Researcher: The target is a DUF3617 family protein from Colwelliaceae: MMKYLLISILLLAWSFCVQSEEVFPWIMGKYSVQLKQPCTIQVQVNESLQEINNVFGKNIDCSIANLSQTNIPNAFVIGGGHILIIEKKINIGETCRRVSKALYLPNVGEAVISKKEVKSGNCDGHIEGNSAMYLVSPHLK

The starting minibinder is: NVDEEAKMDLLERAFRLSMRLAKRDEEAGDELFDARQRLRDSGSERDYEAARRLYERLEREAQ

Predicted starting complex, target first:
């Protein structure tokens, strides 16, 4: 009885730890996307690997943004490709702010990270489609 | 407390103008988009009036 309880606790702890890791790739059309810290985006198409380093600057961590209160990536399908939102969070005292960029994954061509940013005055929501379009529009063909 | 319909209308109009300006005056377009985002985040009357005034000025200059 006690041995099975300890094994069960270890399995639950392992599952919790795995849930917090960002080692699994996200599949977006032809693209396989992985994120490594500090904010290094690895984008793979077949055998070709593209690396986008230091998205928010040297030694600054980031994450793939999720829809508010979910584990579902904040992603968009637009004419010509996909958008995956990448964000950093800035905690100052009791406040949390976000800075977001768009990873543009075109159906034709190579992935690009937006030069523009969207700033959010809180960390509770997620950016919307018009903001994603604002980020990627300079990169649309 | 800003009327939700008025806020959503201004958010949409400001977005459209910011995208239109991106081709001719990117700095002005980015300024307008930043004001739009502050309104979206806060919903405050102050941020609404700031975005509205900026939108109206840039709309006139763009004509």
């Amino acid at each position: 009885m006690m041995k099975y309880l300890l094994i069960s606790i270890l399995l639950l702890a392992w599952s919790f730890c795995v849930q917090s890791e960002e080692v699994f790739p996200w599949i977006m059309g032809k693209y396989s996307v992985q994120l490594k810290q500090p904010c290094t985006i690895q984008v793979q198409v077949n055998e070709s690997l593209q690396e986008i380093n230091n998205v928010f600057g040297k030694n600054i961590d980031c994450s793939i943004a999720n829809l508010s209160q979910t584990n579902i990536p904040n992603a968009f399908v637009i004419g010509g490709g996909h958008i995956l939102i990448i964000e950093k969070k800035i905690n100052i005292g009791e406040t949390c702010r976000r800075v977001s960029k768009a990873l543009y994954l075109p159906n034709v061509g190579e992935a690009v990270i937006s030069k523009k940013e969207v700033k959010s005055g809180n960390c509770d929501g997620h950016i919307e489609g018009n903001s994603a379009m604002y980020l990627v529009s300079p990169h649309l063909k | 407390n800003v009327d939700e319909e008025a806020k959503m209308d201004l958010l949409e109009r400001a977005f459209r103008l910011s995208m239109r300006l991106a081709k001719r005056d990117e700095e002005a377009g980015d300024e307008l988009f930043d004001a739009r985002q502050r309104l979206r985040d806060s919903g405050s009357e102050r941020d609404y009036e700031a975005a509205r005034r900026l939108y109206e000025r840039l709309e006139r200059e763009a004509q």

Modeller: Every structure and effect on binding here comes from computation, not experiment.

Researcher: What happens to binding in the F15L/D30Y/F33P variant?

Modeller: It likely drops sharply, and no reliable pose emerges. In the parent, Phe15 in helix 1 rests against target Asn130 and Met133. In helix 2, Asp30 bonds with target Lys116 and Tyr134, while Phe33 meets target Ser131 and Tyr134. Tyrosine removes a charge, and proline may distort the helix.

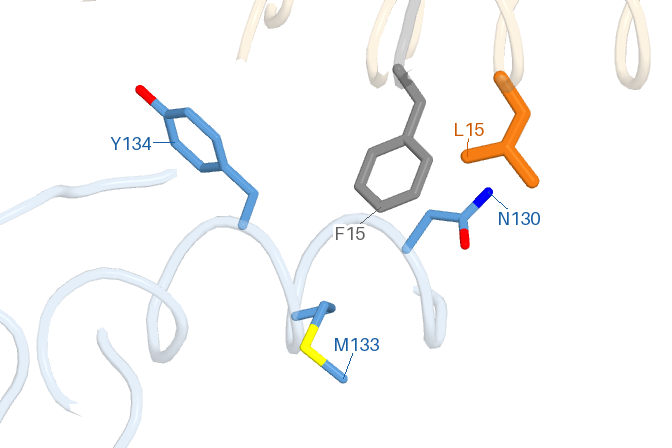
F15L on the parent's pose near target Asn130, Met133 and Tyr134, with the old side chain gray, the new orange and target residues blue. In every panel, a dashed line is a polar contact in that particular model; the description keeps to bonds found in a majority of the models.

Researcher: F33Y/R36K/R40H would impair recognition of the target. True?

Modeller: True, predicted recognition suffers badly, with no dependable pose. Both parent arginines form salt bridges with target Glu128, which shorter lysine and mostly neutral histidine may not reproduce.

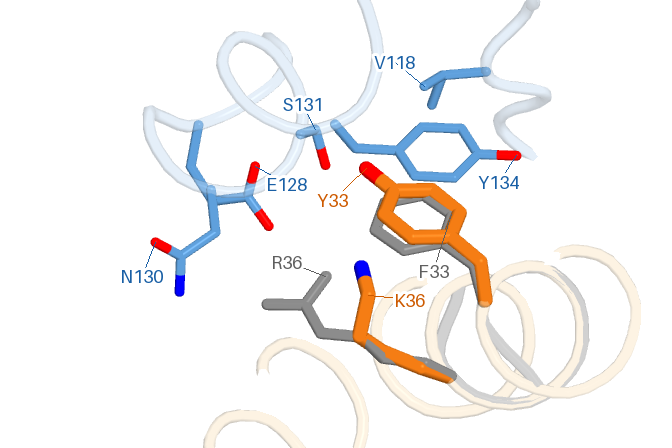
F33Y and R36K on the parent's pose, near target Glu128, Ser131 and Tyr134.

Researcher: What's the verdict on D30M/F33W/Q37G?

Modeller: Unfavourable, with much weaker predicted binding and uncertain placement. Methionine cannot keep the salt bridge to target Lys116, and tryptophan may crowd target Tyr134. Glycine removes the side chain touching target Val118 and may loosen the helix.

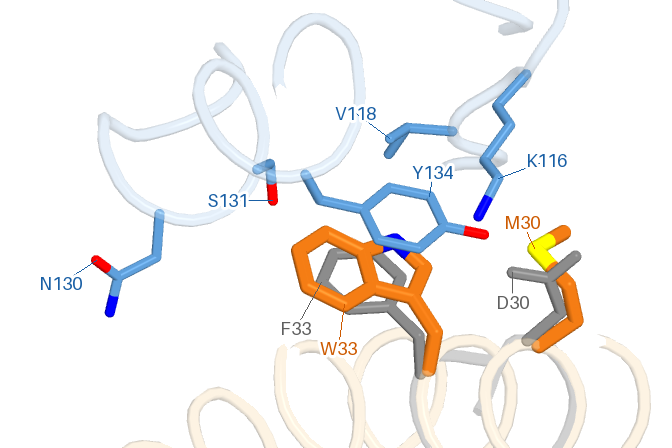
F33W and D30M on the parent's pose, near target Lys116 and Tyr134.

Researcher: What happens with R40Y/D41E?

Modeller: Binding likely goes down. Binder Tyr40 still lies against target Glu128 but lacks the salt bridge. Binder Glu41 adds a hydrogen bond to target Ser120, while Gln37 loses target Val118. The losses apparently outweigh the gain.

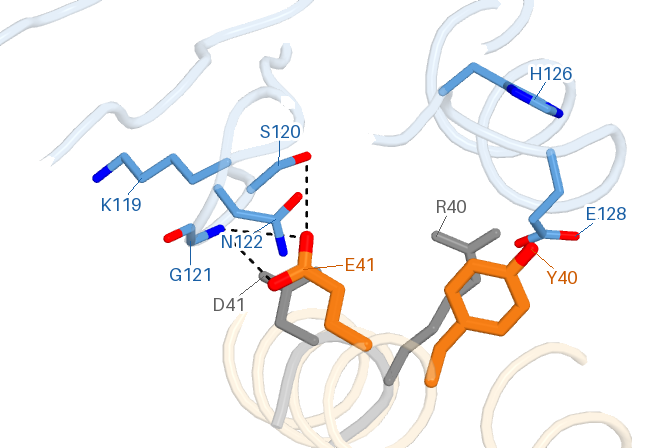
D41E and R40Y beside target Ser120, Gly121 and Glu128.

Researcher: Would E26D/R40Y impair recognition?

Modeller: Yes, it is predicted to weaken. Binder Asp26, in helix 2, seems too short to reach target Lys116, and the bridge from position 40 to target Glu128 also goes. New contacts with target Tyr134 come alongside losses at target Asn130 and Val118.

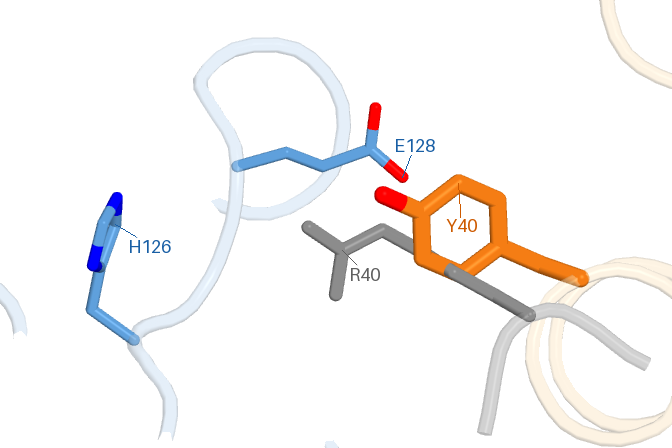
R40Y beside target His126 and Glu128.

Researcher: What's the verdict on L10M/F33M/R40Y?

Modeller: Favourable: predicted binding improves, and this becomes the parent. Binder position 10, in helix 1, makes no lasting contact either way. Flexible Met33 keeps phenylalanine's target partners, Ser131 and Tyr134, and binder Tyr40 now hydrogen-bonds to target His126. Binder Ser18 and the backbone of Gly29 and Asp30 engage target Tyr134, though some contacts elsewhere go. Since R40Y also appears in losing variants, Met33 may be the difference, but it isn't isolated.

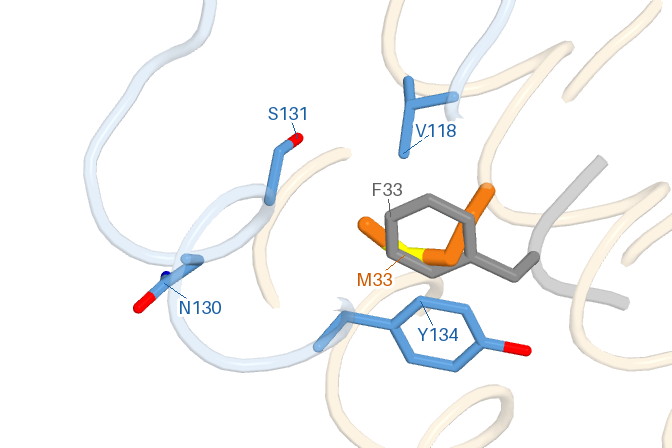
F33M beside target Ser131 and Tyr134.

Researcher: What happens to binding with F15Y/D41G?

Modeller: It likely falls steeply, leaving no trustworthy pose. This parent's Asp41 pairs with target Arg98 and hydrogen-bonds to target Ser120; glycine has no side chain for either. Tyrosine adds a hydroxyl that may fit poorly near target Asn130.

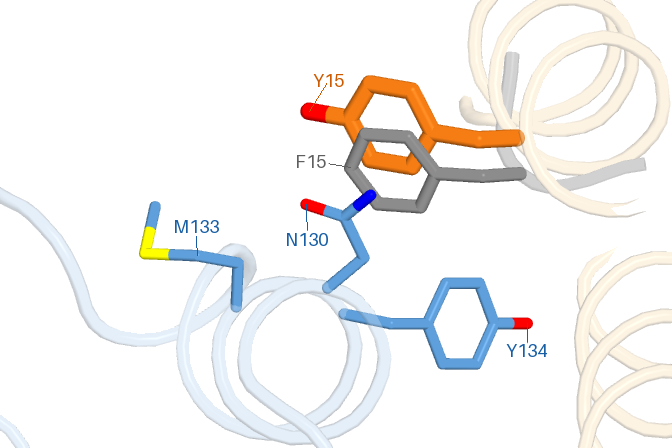
F15Y on the parent's pose, near target Asn130 and Met133.

Researcher: M19N/Y40W/D41Q would impair recognition. True?

Modeller: True, a severe loss is predicted, with the pose unresolved. Binder Met19, in helix 1, lies against target Tyr134 and Ser137, where short, polar asparagine may pack poorly. Tryptophan lacks tyrosine's hydroxyl, and glutamine lacks the charge for target Arg98.

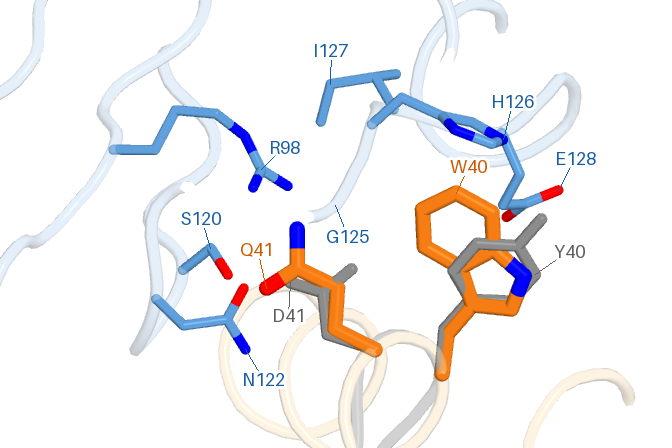
Y40W and D41Q on the parent's pose, near target Arg98, Ser120 and His126.

Researcher: What's the verdict on F15L/S18I/R38W?

Modeller: Strongly unfavourable for modelled binding, without a credible pose. The parent's small Ser18, in helix 1, sits against target Tyr134, so branched isoleucine may crowd it. The other mutations alter side chains touching target Asn130 and Ser120, so the cause stays open.

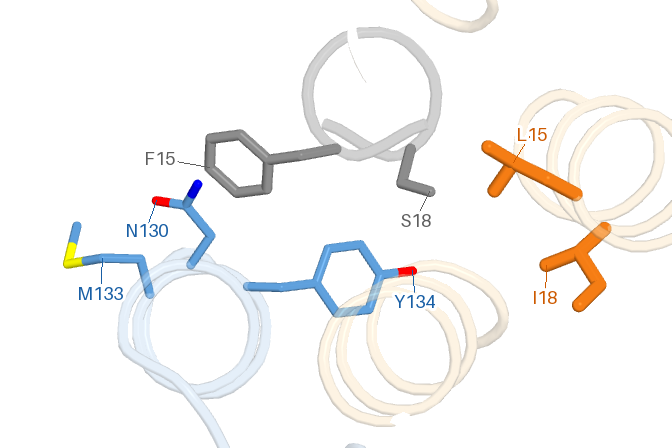
F15L and S18I on the parent's pose, near target Asn130 and Tyr134.

Researcher: What does R36Y/R38Q do to binding?

Modeller: It likely goes far down, and placement is uncertain. Binder Arg36 pairs with target Glu128 and hydrogen-bonds to target Ser131, while Arg38 touches target Ser120. Losing that charge pair is a plausible cause.

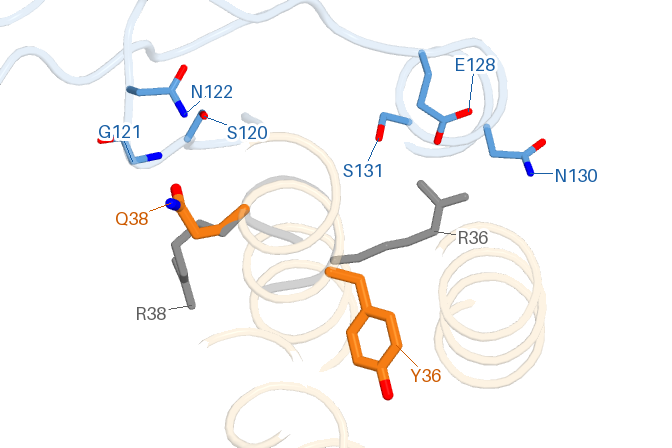
R36Y and R38Q on the parent's pose, near target Ser120, Glu128 and Ser131.

Researcher: Would M33Q/D34K/R38D impair recognition?

Modeller: Yes, heavily, according to the prediction, which settles on no pose. Glutamine makes the packing site at binder position 33 polar. Binder Asp34 contacts target Lys119 and hydrogen-bonds to its backbone, so a lysine there may be repelled. R38D reverses another charge nearby.

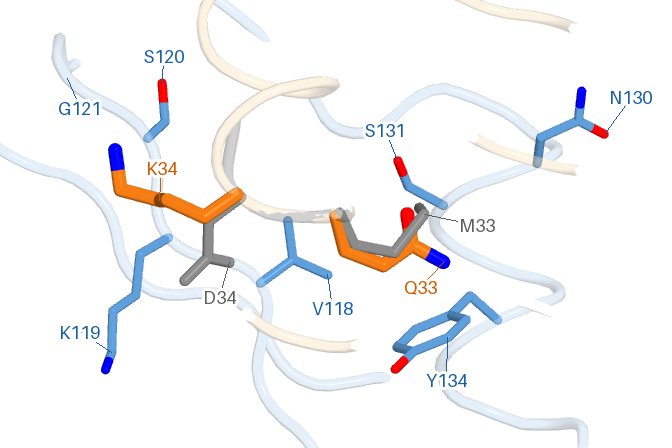
M33Q and D34K on the parent's pose, near target Lys119, Ser131 and Tyr134.

Researcher: What's the verdict on D34S/D41E?

Modeller: Favourable: computed binding improves, making this the parent. Binder Ser34 keeps the contacts with target Lys119, and Glu41 keeps those with target Arg98 and Ser120. Binder Asp30 gains contacts with target Lys116, Glu117 and Tyr134, while binder Glu26, Arg36 and Tyr40 lose polar interactions. That exchange doesn't clearly explain the gain.

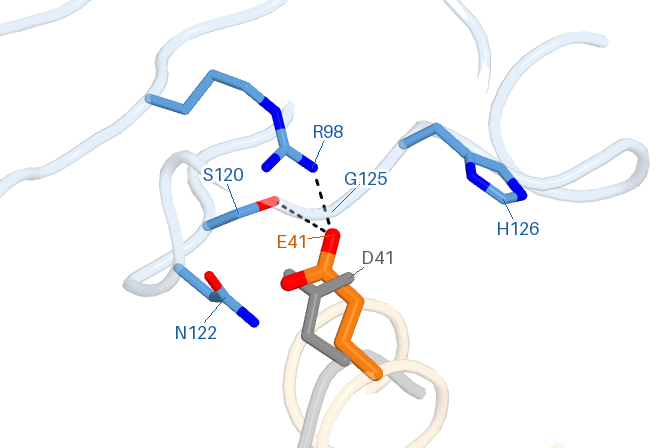
D41E beside target Arg98 and Ser120.

Researcher: What happens with S34A/E41Q?

Modeller: Binding likely drops a long way, and the pose changes. Binder Ala34 has no persistent contact, and Gln41 leaves target Arg98 and Ser120 for Ile72. Removing both hydroxyl and charge may release helix 2 from its site.

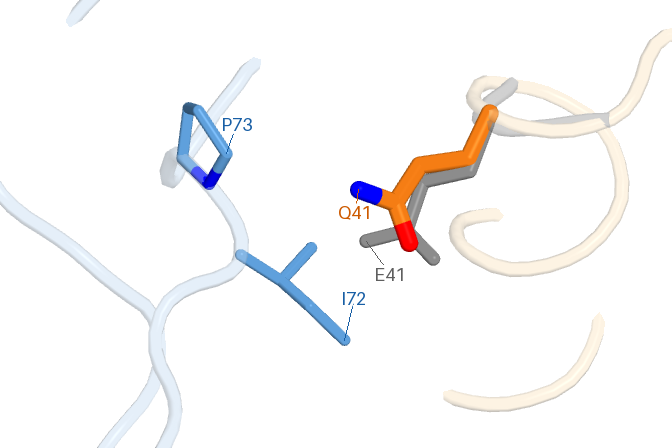
E41Q near target Ile72 and Pro73, with the parent laid onto the new pose.

Researcher: M33E/R36Q would impair recognition. True?

Modeller: True, expected recognition is far poorer, with no convincing pose. Glutamate puts a charge where methionine meets target Ser131 and Tyr134, probably costly to bury. Glutamine cannot form the salt bridge to target Glu128.

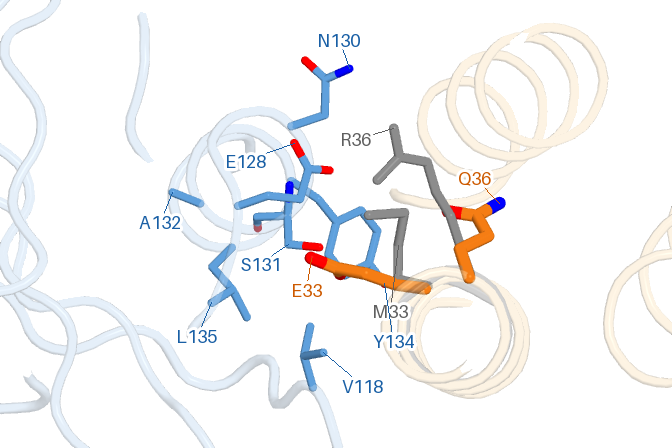
M33E and R36Q on the parent's pose, near target Glu128, Ser131 and Tyr134.

Researcher: What's the verdict on S18A/S34D?

Modeller: Favourable, with stronger predicted binding, so both carry forward. Binder Ala18 still touches target Tyr134, and Asp34 holds target Lys119 as serine does. Alanine favours helices, and aspartate may complement the lysine; either could help. Binder Glu26 regains target Lys116, Tyr40 regains target His126, and Glu41 reaches target Gly125, while binder Asp30 gives up its recent gains.

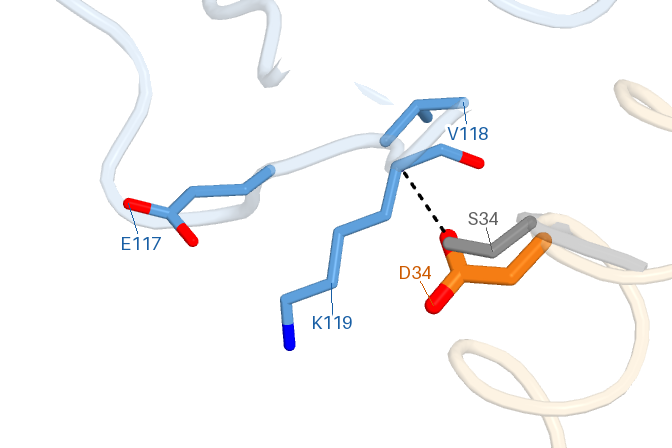
S34D beside target Glu117, Val118 and Lys119.

Researcher: What happens to binding with F15L/D30N/R38E?

Modeller: It likely weakens greatly, with no reliable placement. Asparagine lacks the charge for target Lys116, and leucine may cover target Asn130 and Met133 less well. Binder Arg38 only grazes the target, though reversing its charge could still matter.

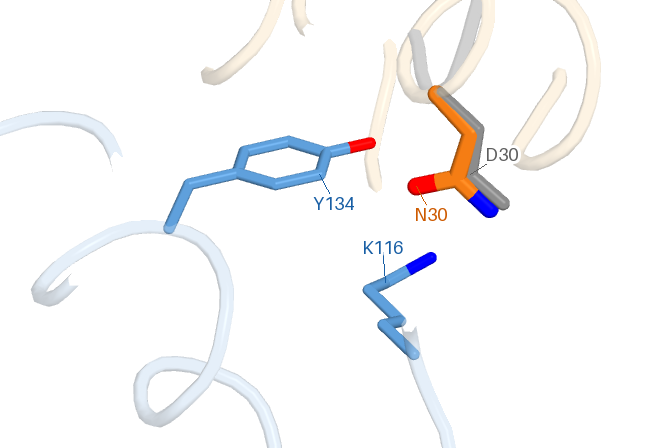
D30N on the parent's pose, near target Lys116 and Tyr134.

Researcher: Would Y40N/E41D impair recognition?

Modeller: No, predicted recognition stays about steady, and the parent is kept. Binder Asn40 only brushes target His126 and Glu128, while Asp41 retains target Arg98 and Ser120. The ring at position 40 seems dispensable in this combination.

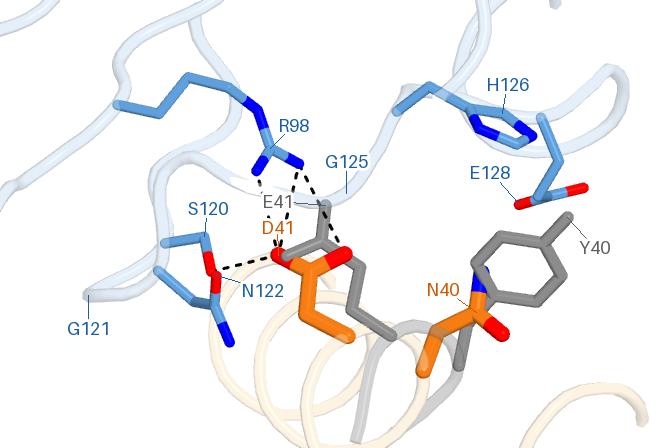
E41D and Y40N beside target Arg98, Ser120, His126 and Glu128.

Researcher: Which design is best overall?

Modeller: The one carrying L10M, S18A, F33M, R40Y and D41E, which has a confidently modelled interface and far better predicted binding than the start: NVDEEAKMDMLERAFRLAMRLAKRDEEAGDELMDARQRLYESGSERDYEAARRLYERLEREAQ

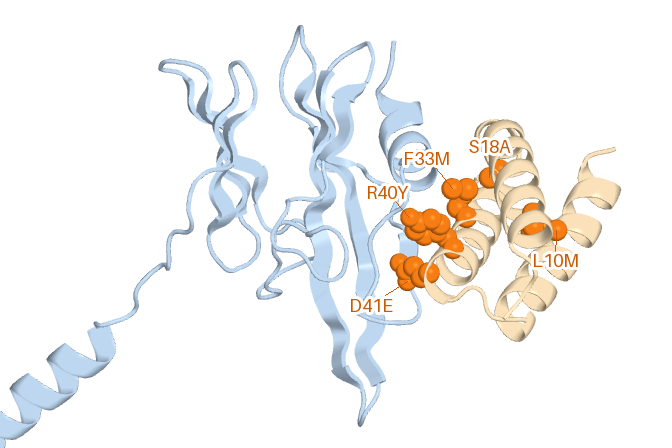
The final complex, with the target pale blue, the binder pale orange and side chains that differ from the start as orange spheres.

Researcher: What does this target want from a binder?

Modeller: The predictions favour complementary charges along binder helix 2: acids at 26 and 30 for target Lys116, arginine at 36 for target Glu128, and either acid at 41 for target Arg98. Aspartate or serine at 34 holds the backbone of target Lys119, and binder Gln37 touches target Val118 and Ile127 while hydrogen-bonding nearby. Tyrosine at 40 reaches target His126, though that position looks more tolerant.

Around target Met133 and Tyr134, they favour nonpolar packing from binder Phe15, a small Ala18, Met19 and Met33. They argue against neutralising positions 30, 36 or 41, replacing Phe15, enlarging residue 18, making 33 polar, or putting proline or glycine in helix 2. Because the mutations come in groups, each single-position preference remains an inference.